Mutating a minibinder against a response regulatory domain-containing protein

The target is a response regulatory domain-containing protein from the Bacteroidota/Chlorobiota group.

Target sequence: MKKLLIVDDEKDYLNSLVVSLRKKFDITFATNYSSALGELQKGVDIALIDIRLVKNDEKNIDGLKILEWIKMNKPEISAFIMSSYTEFSYAEHALNLGAKHFFKKPIDIISLTAILQEKG

Starting binder sequence: NKEEMMKEMARLMIRVLRRLKREGLMSEEAVEEMIEEVEKAEKKNEEALRELFYDVMQIAFELINEARKKQ

This is the structural model for those sequences.
Amino acid sequence: MKKLLIVDDEKDYLNSLVVSLRKKFDITFATNYSSALGELQKGVDIALIDIRLVKNDEKNIDGLKILEWIKMNKPEISAFIMSSYTEFSYAEHALNLGAKHFFKKPIDIISLTAILQEKG
Amino acid sequence: NKEEMMKEMARLMIRVLRRLKREGLMSEEAVEEMIEEVEKAEKKNEEALRELFYDVMQIAFELINEARKKQ
């Protein structure tokens, strides 16, 4: 099974993704920039990263910083971005940083699983 | 404000579509057709534009990443 890192500061949503995906992937998770880097350094195959990782900071783009770190340090990792509607303006930035797909939250689990298996 | 957000969303989609044409990833005819759909959706309502946005971005991610694999 491929190793999947999920990064999201909203713990209830993060847990729902873990439960939904654990039969298909070896899952690790993080809720902030620092812990995400720690997990990435341990080695993963796929990363699914939320753009905003600080609650109540609408300008927070720590997810894009993680994506940039992957591009610069571990470009072999297949990186994917997820976002809420209010973060749509960052989709092109994520594309330029090498993300393989951009998901709108809430994500359809069947669609998510298929895309991660095909492109991950 | 919603009106400014919709204009920004439409501009981003058109910029991305023009990039796909410029890089030879999508034909001029297909890009022009999609730009017309963006302009129609912008005049229609926010929901129509938002739905089209994710379709356009999904196409862009697929085509650009496929091109990256061939290099």

All structures and binding outcomes here are computed, and none has been measured.

1. Problem: Binder E62, in helix 3, forms a salt bridge with target K119. Where does the E62S mutant stand relative to the starting design? Solution: Predicted binding is about level, so the start remains the current lead. S62 makes no lasting target contact, which suggests that the salt bridge adds little.

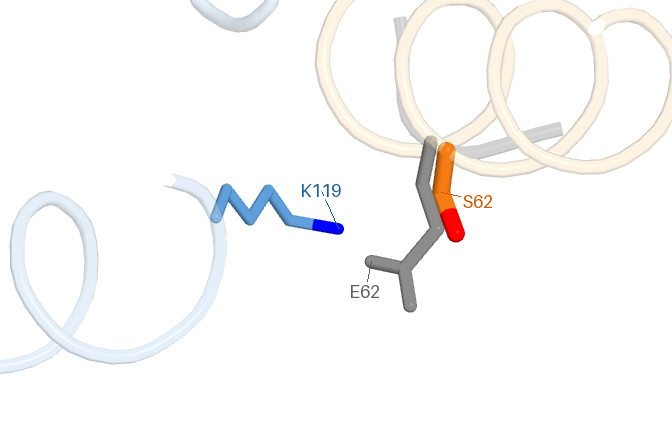
E62S beside target K119, with the old side chain gray, the new one orange and target residues blue. Dashes in these pictures mark polar contacts in a single prediction; a bond that most other predictions lack is treated as absent in the text.

2. Problem: Binder R15, in helix 1, forms a salt bridge with target E92. Is R15Y likely to harm binding? Solution: Yes, it is predicted to be harmful. Y15 rests against E92, which now pairs with binder R19. A neutral ring probably cannot replace the positive charge, even with that new pairing.

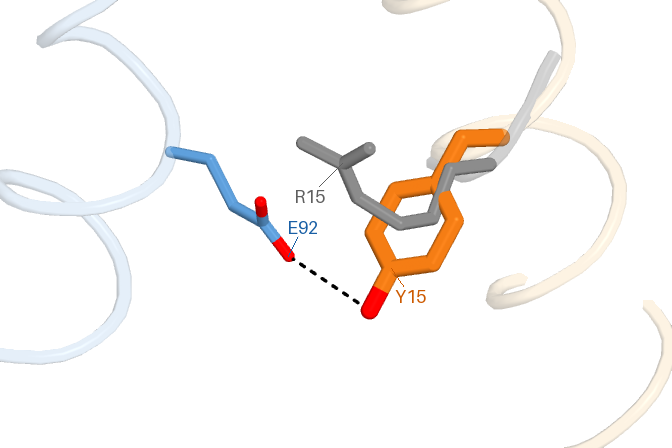
R15Y beside target E92.

3. Problem: Binder E8, in helix 1, only grazes target F88. Would the E8S mutant lose grip? Solution: No, its predicted grip stays about the same. Serine also just brushes F88, so the glutamate appears to contribute little.

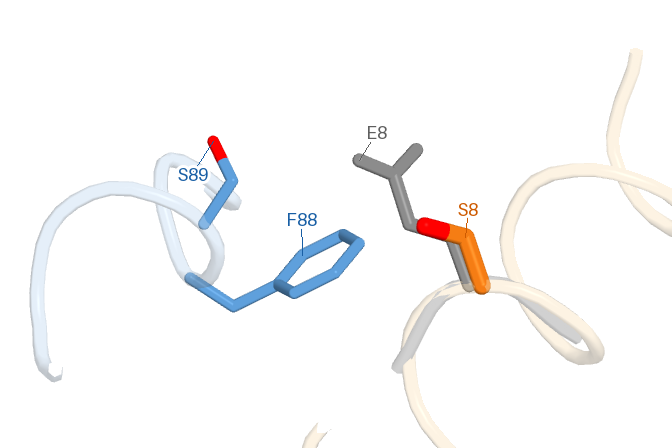
E8S beside target F88 and S89.

4. Problem: In binder helix 3, E46 hydrogen-bonds to target Y85, Y54 lies against target F102 and K104, and R68 hydrogen-bonds to the backbone of target L95. Where does E46I/Y54T/R68T stand against the current lead? Solution: Far behind in predicted binding. No reliable bound arrangement emerges, so the new contacts are unknown. Removing an aromatic ring and hydrogen-bonding groups could explain this, but no single mutation can be blamed.

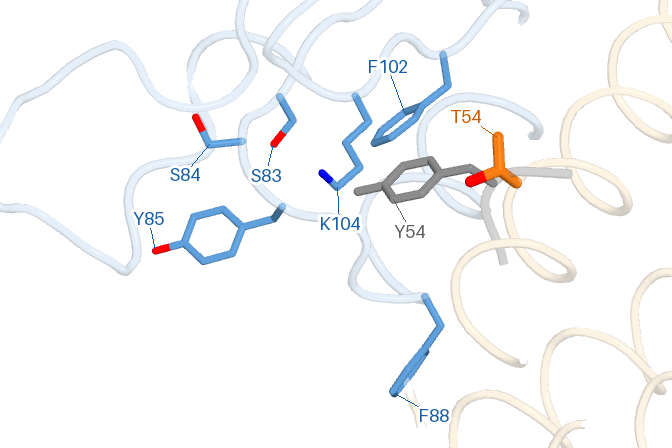
Y54T near target Y85, F88, F102 and K104.

5. Problem: In binder helix 3, E46 bonds to target Y85, F61 sits against target L95 and A99 through F102, and I64 also touches L95. Is E46M/F61M/I64L likely to harm binding? Solution: Yes, the predicted harm is large. M61 and L64 keep the same partners, and binder V16 and A60 reach L95, but M46 has no stable contact and binder M9 leaves Y85. Flexible methionine may fill the site less well than a ring, though the mutations' effects cannot be separated.

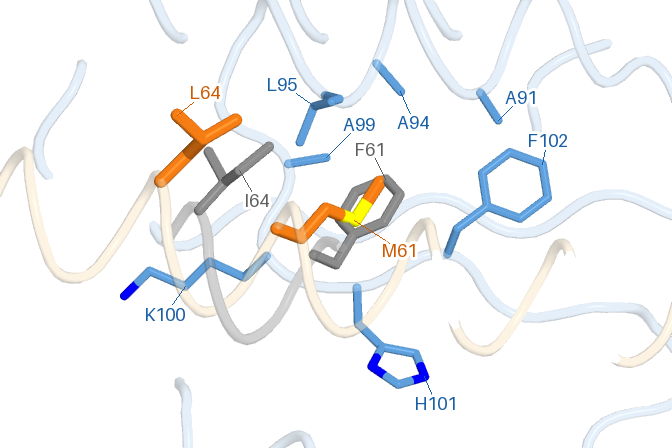
F61M/I64L among target L95, A99, K100, H101 and F102.

6. Problem: Binder R50, in helix 3, leans on target Y85. Would the R50V mutant lose grip? Solution: No, its predicted grip tightens, and it becomes the current lead. V50 only skims target Y85 and K104, while binder R19 gains a salt bridge to target E92 and binder M9 leaves Y85. Removing a positive charge near K104 may help, as may the new bridge.

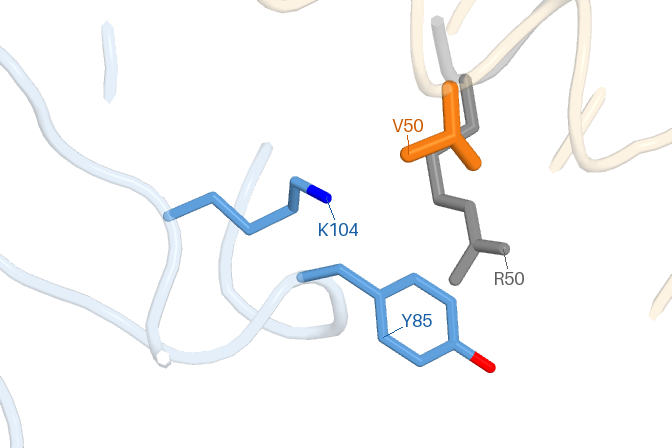
R50V beside target Y85 and K104.

7. Problem: Binder N65, in helix 3, hydrogen-bonds to the backbone of target A99 and touches target K100. How does N65Y compare with the current lead? Solution: It falls behind in predicted binding. Y65 lies against target K100 and K119 but lacks the backbone bond, a likely cost. Binder E62 also ends up near target E118, where like charges may repel.

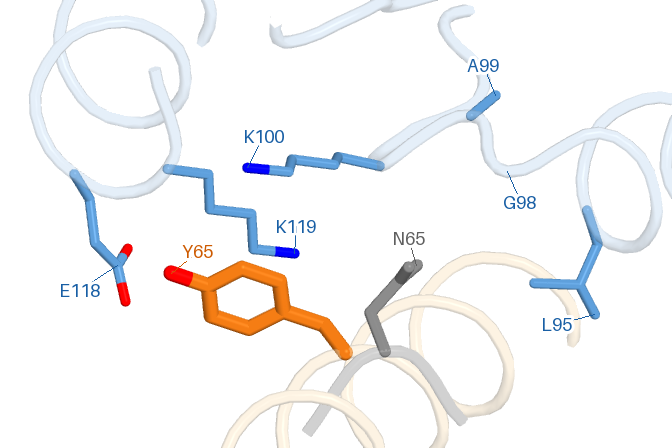
N65Y near target A99, K100, E118 and K119.

8. Problem: Binder E8 now touches target F88, R19 in helix 1 pairs with target E92 and hydrogen-bonds to target N96, and F61 nestles among target A94, L95 and A99 through F102. Is E8H/R19H/F61I likely to be harmful? Solution: Yes, predicted binding is far worse, and the binder cannot be placed with confidence. Losing the arginine's reach or the phenylalanine's ring are plausible causes, but neither is tested alone here.

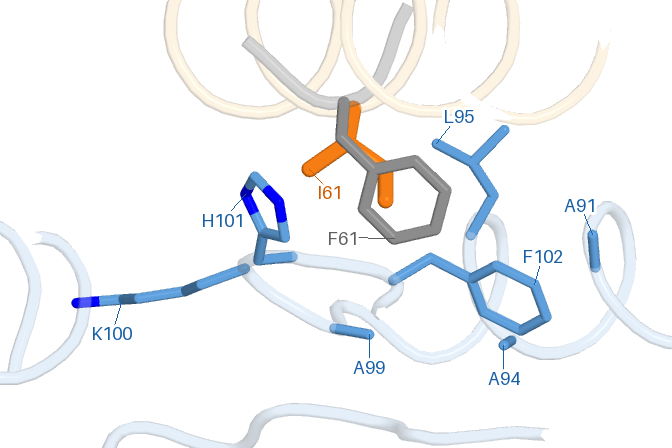
F61I among target A94, L95, A99, H101 and F102.

9. Problem: Binder Q58, in helix 3, rests on target H101. Would Q58H loosen the binder's hold? Solution: No, the predicted hold is about the same, and the mutation is not kept. H58 adds a hydrogen bond to H101, binder M9 regains target Y85, and binder F53 loses target A91. The new bond may merely replace bonds to water.

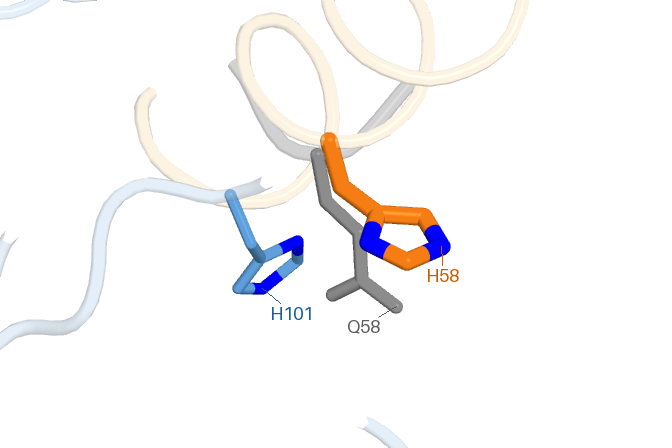
Q58H beside target H101.

10. Problem: Binder R19 engages target E92 and N96, E46 now only grazes target Y85, and R68 bonds to the backbone of target L95. Where does R19Y/E46V/R68L stand? Solution: Its predicted binding is far behind the current lead's. None of the new residues holds a target contact. Binder L12 reaches E92 as V16 leaves it, and binder N65 loses its bond to target A99. The lost polar links probably matter, though each mutation's share is unknown.

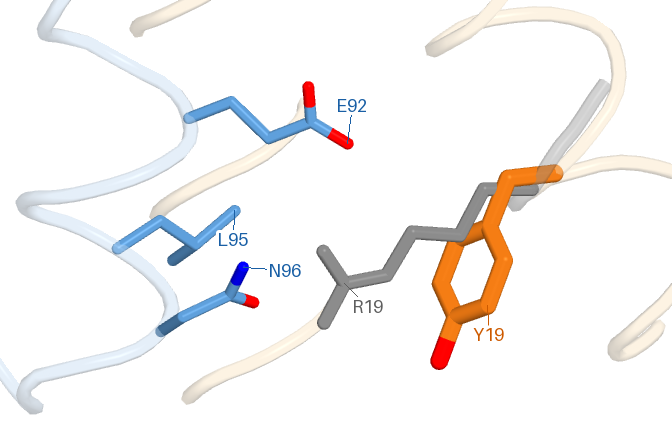
R19Y near target E92, L95 and N96.

11. Problem: Binder E8 lies against target F88. Is E8A likely to harm binding? Solution: No, it is predicted to be neutral, and the current lead stays. A8 still touches F88. As with serine, the result suggests that this position needs neither length nor charge.

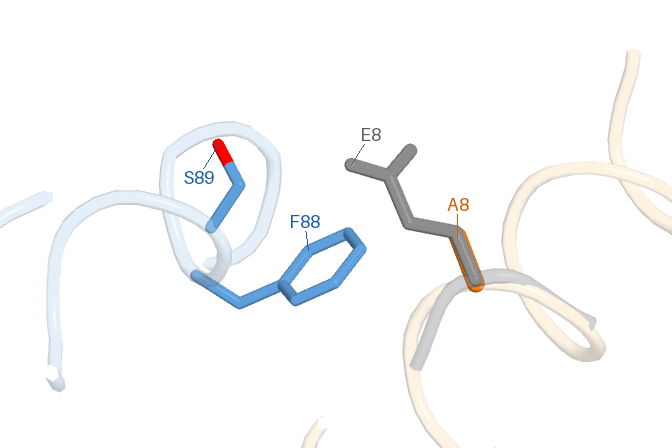
E8A beside target F88 and S89.

12. Problem: Binder F61 occupies the site lined by target A94, L95 and A99 through F102. Would the F61W mutant lose grip? Solution: Yes, its predicted grip loosens greatly. W61 keeps those partners, reaches target A91 and hydrogen-bonds to the backbone of target A99 and K100, but binder N65 loses its contacts with both A99 and K100. The larger ring probably crowds the site and displaces its neighbor.

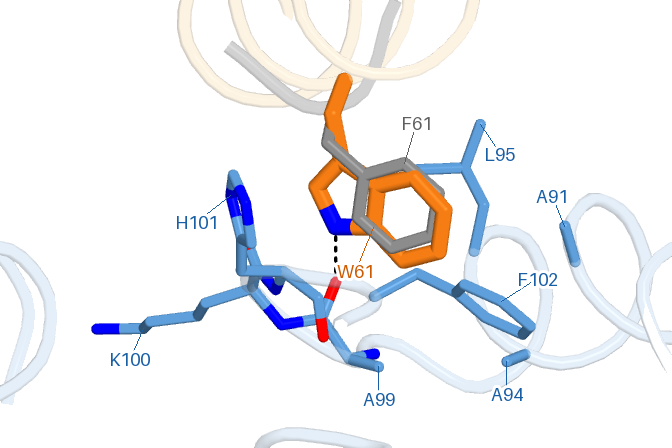
F61W among target A91, L95, A99, K100 and F102.

13. Problem: Binder M9, in helix 1, touches target F88. Where does M9L stand relative to the current lead? Solution: Behind it in predicted binding. L9 still meets F88, and binder V50 and Y54 join it, but binder M5 and E8 lose that ring and R19 loses its bridge to target E92. Branched leucine may shift how helix 1 sits.

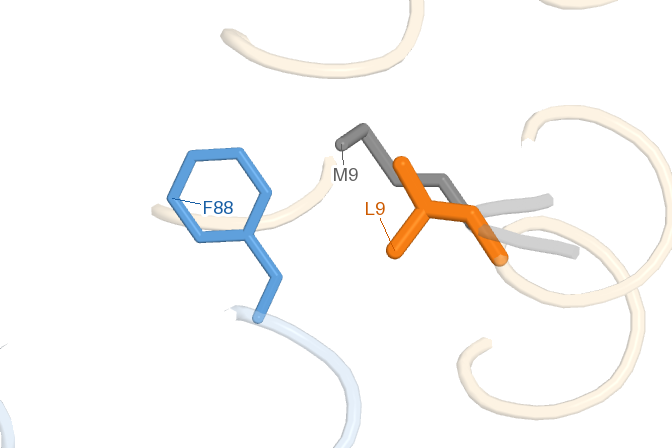
M9L beside target F88.

14. Problem: In binder helix 1, M5 touches target Y85 and F88, and M9 also touches F88, while N65 in helix 3 bonds to the backbone of target A99. Is M5I/M9Y/N65L likely to be harmful? Solution: Yes, severe harm is predicted, with no trustworthy complex to inspect. Disturbed packing around F88 and the missing amide at position 65 could both contribute.

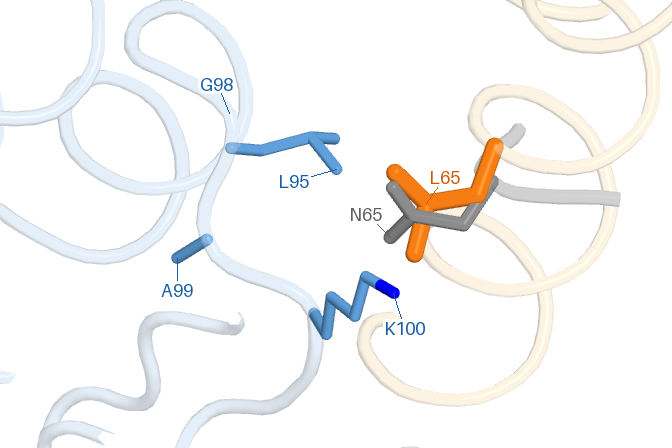
N65L near target L95, G98, A99 and K100.

15. Problem: Binder F61 contacts target A94, L95 and A99 through F102 with a nonpolar ring. Would the F61Y mutant lose grip? Solution: No, its predicted grip tightens, and F61Y joins R50V in the current lead. Y61 keeps most of the packing and hydrogen-bonds to the backbone of target A91 and L95. Unlike tryptophan, tyrosine seems to add bonds without dislodging binder N65.

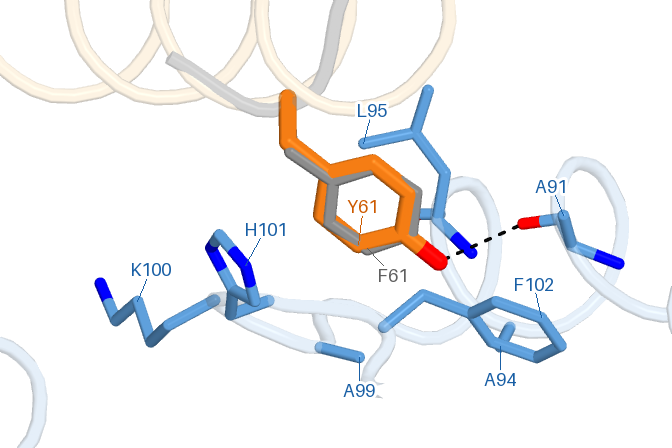
F61Y among target A91, L95, A99, H101 and F102.

16. Problem: Binder V16, in helix 1, touches target E92, while in helix 3, E46 again bonds to target Y85 and Q58 rests on target H101. Where does V16I/E46L/Q58G stand? Solution: It is ahead in predicted binding and becomes the current lead. I16 stays on E92, L46 and binder Y54 press against Y85, and G58 hardly reaches H101. Better nonpolar cover of Y85 is a plausible reason, but no mutation can be credited alone.

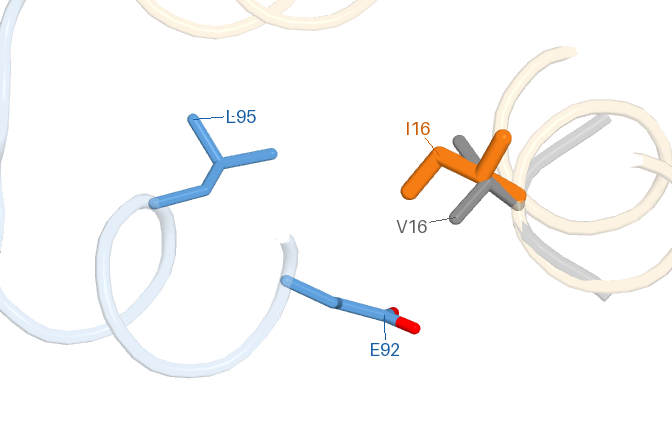
V16I beside target E92 and L95.

17. Problem: Binder N65 still bonds to the backbone of target A99 and touches target K100. Is N65L alone likely to harm binding? Solution: Yes, it is predicted to be harmful. L65 keeps the K100 contact but cannot form the hydrogen bond. Tyrosine lost the same bond, which points to the amide as the useful feature.

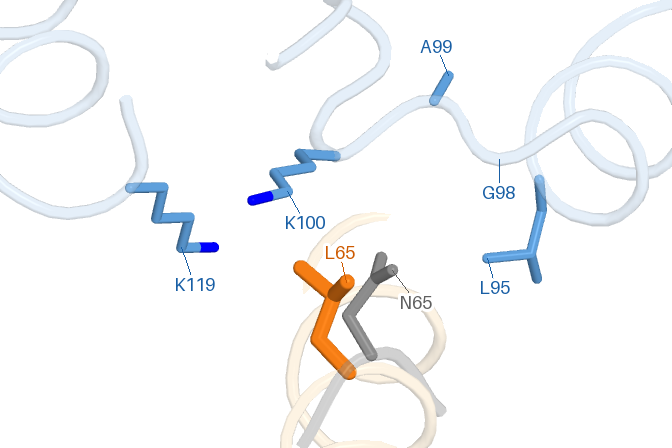
N65L near target A99, K100 and K119.

The best design carries V16I/E46L/R50V/Q58G/F61Y. Its interface is modelled with confidence, and it is predicted to bind far better than the start.

Final binder sequence: NKEEMMKEMARLMIRILRRLKREGLMSEEAVEEMIEEVEKAEKKNLEALVELFYDVMGIAYELINEARKKQ

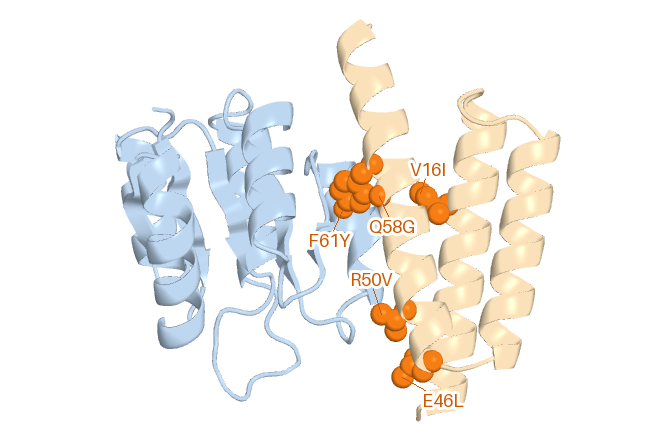
The final complex, with the target pale blue, the binder pale orange and side chains that differ from the start as orange spheres.

On binder helix 3, the predictions favor side chains that hydrogen-bond to the target's backbone: tyrosine at 61 for target A91 and L95, and asparagine at 65 for target A99. Binder R68 bonds to the backbone too, though it is changed only alongside other residues. Binder F53, Y54, M57 and I64 supply the surrounding packing. Near target Y85 and K104, valine is favored over arginine at 50, and leucine at 46 belongs to a favorable combination.

On binder helix 1, the predictions favor methionine over leucine at 9, next to M5 on target F88, and arginine at 15 facing target E92. Binder R19 probably helps by engaging target E92 and N96.

Binder positions 8, 58 and 62 tolerate the single mutations tried. The predictions argue against tryptophan at 61, trading the amide at 65 for leucine or tyrosine, replacing the charge at 15 with a ring, and stripping away several polar anchors at once.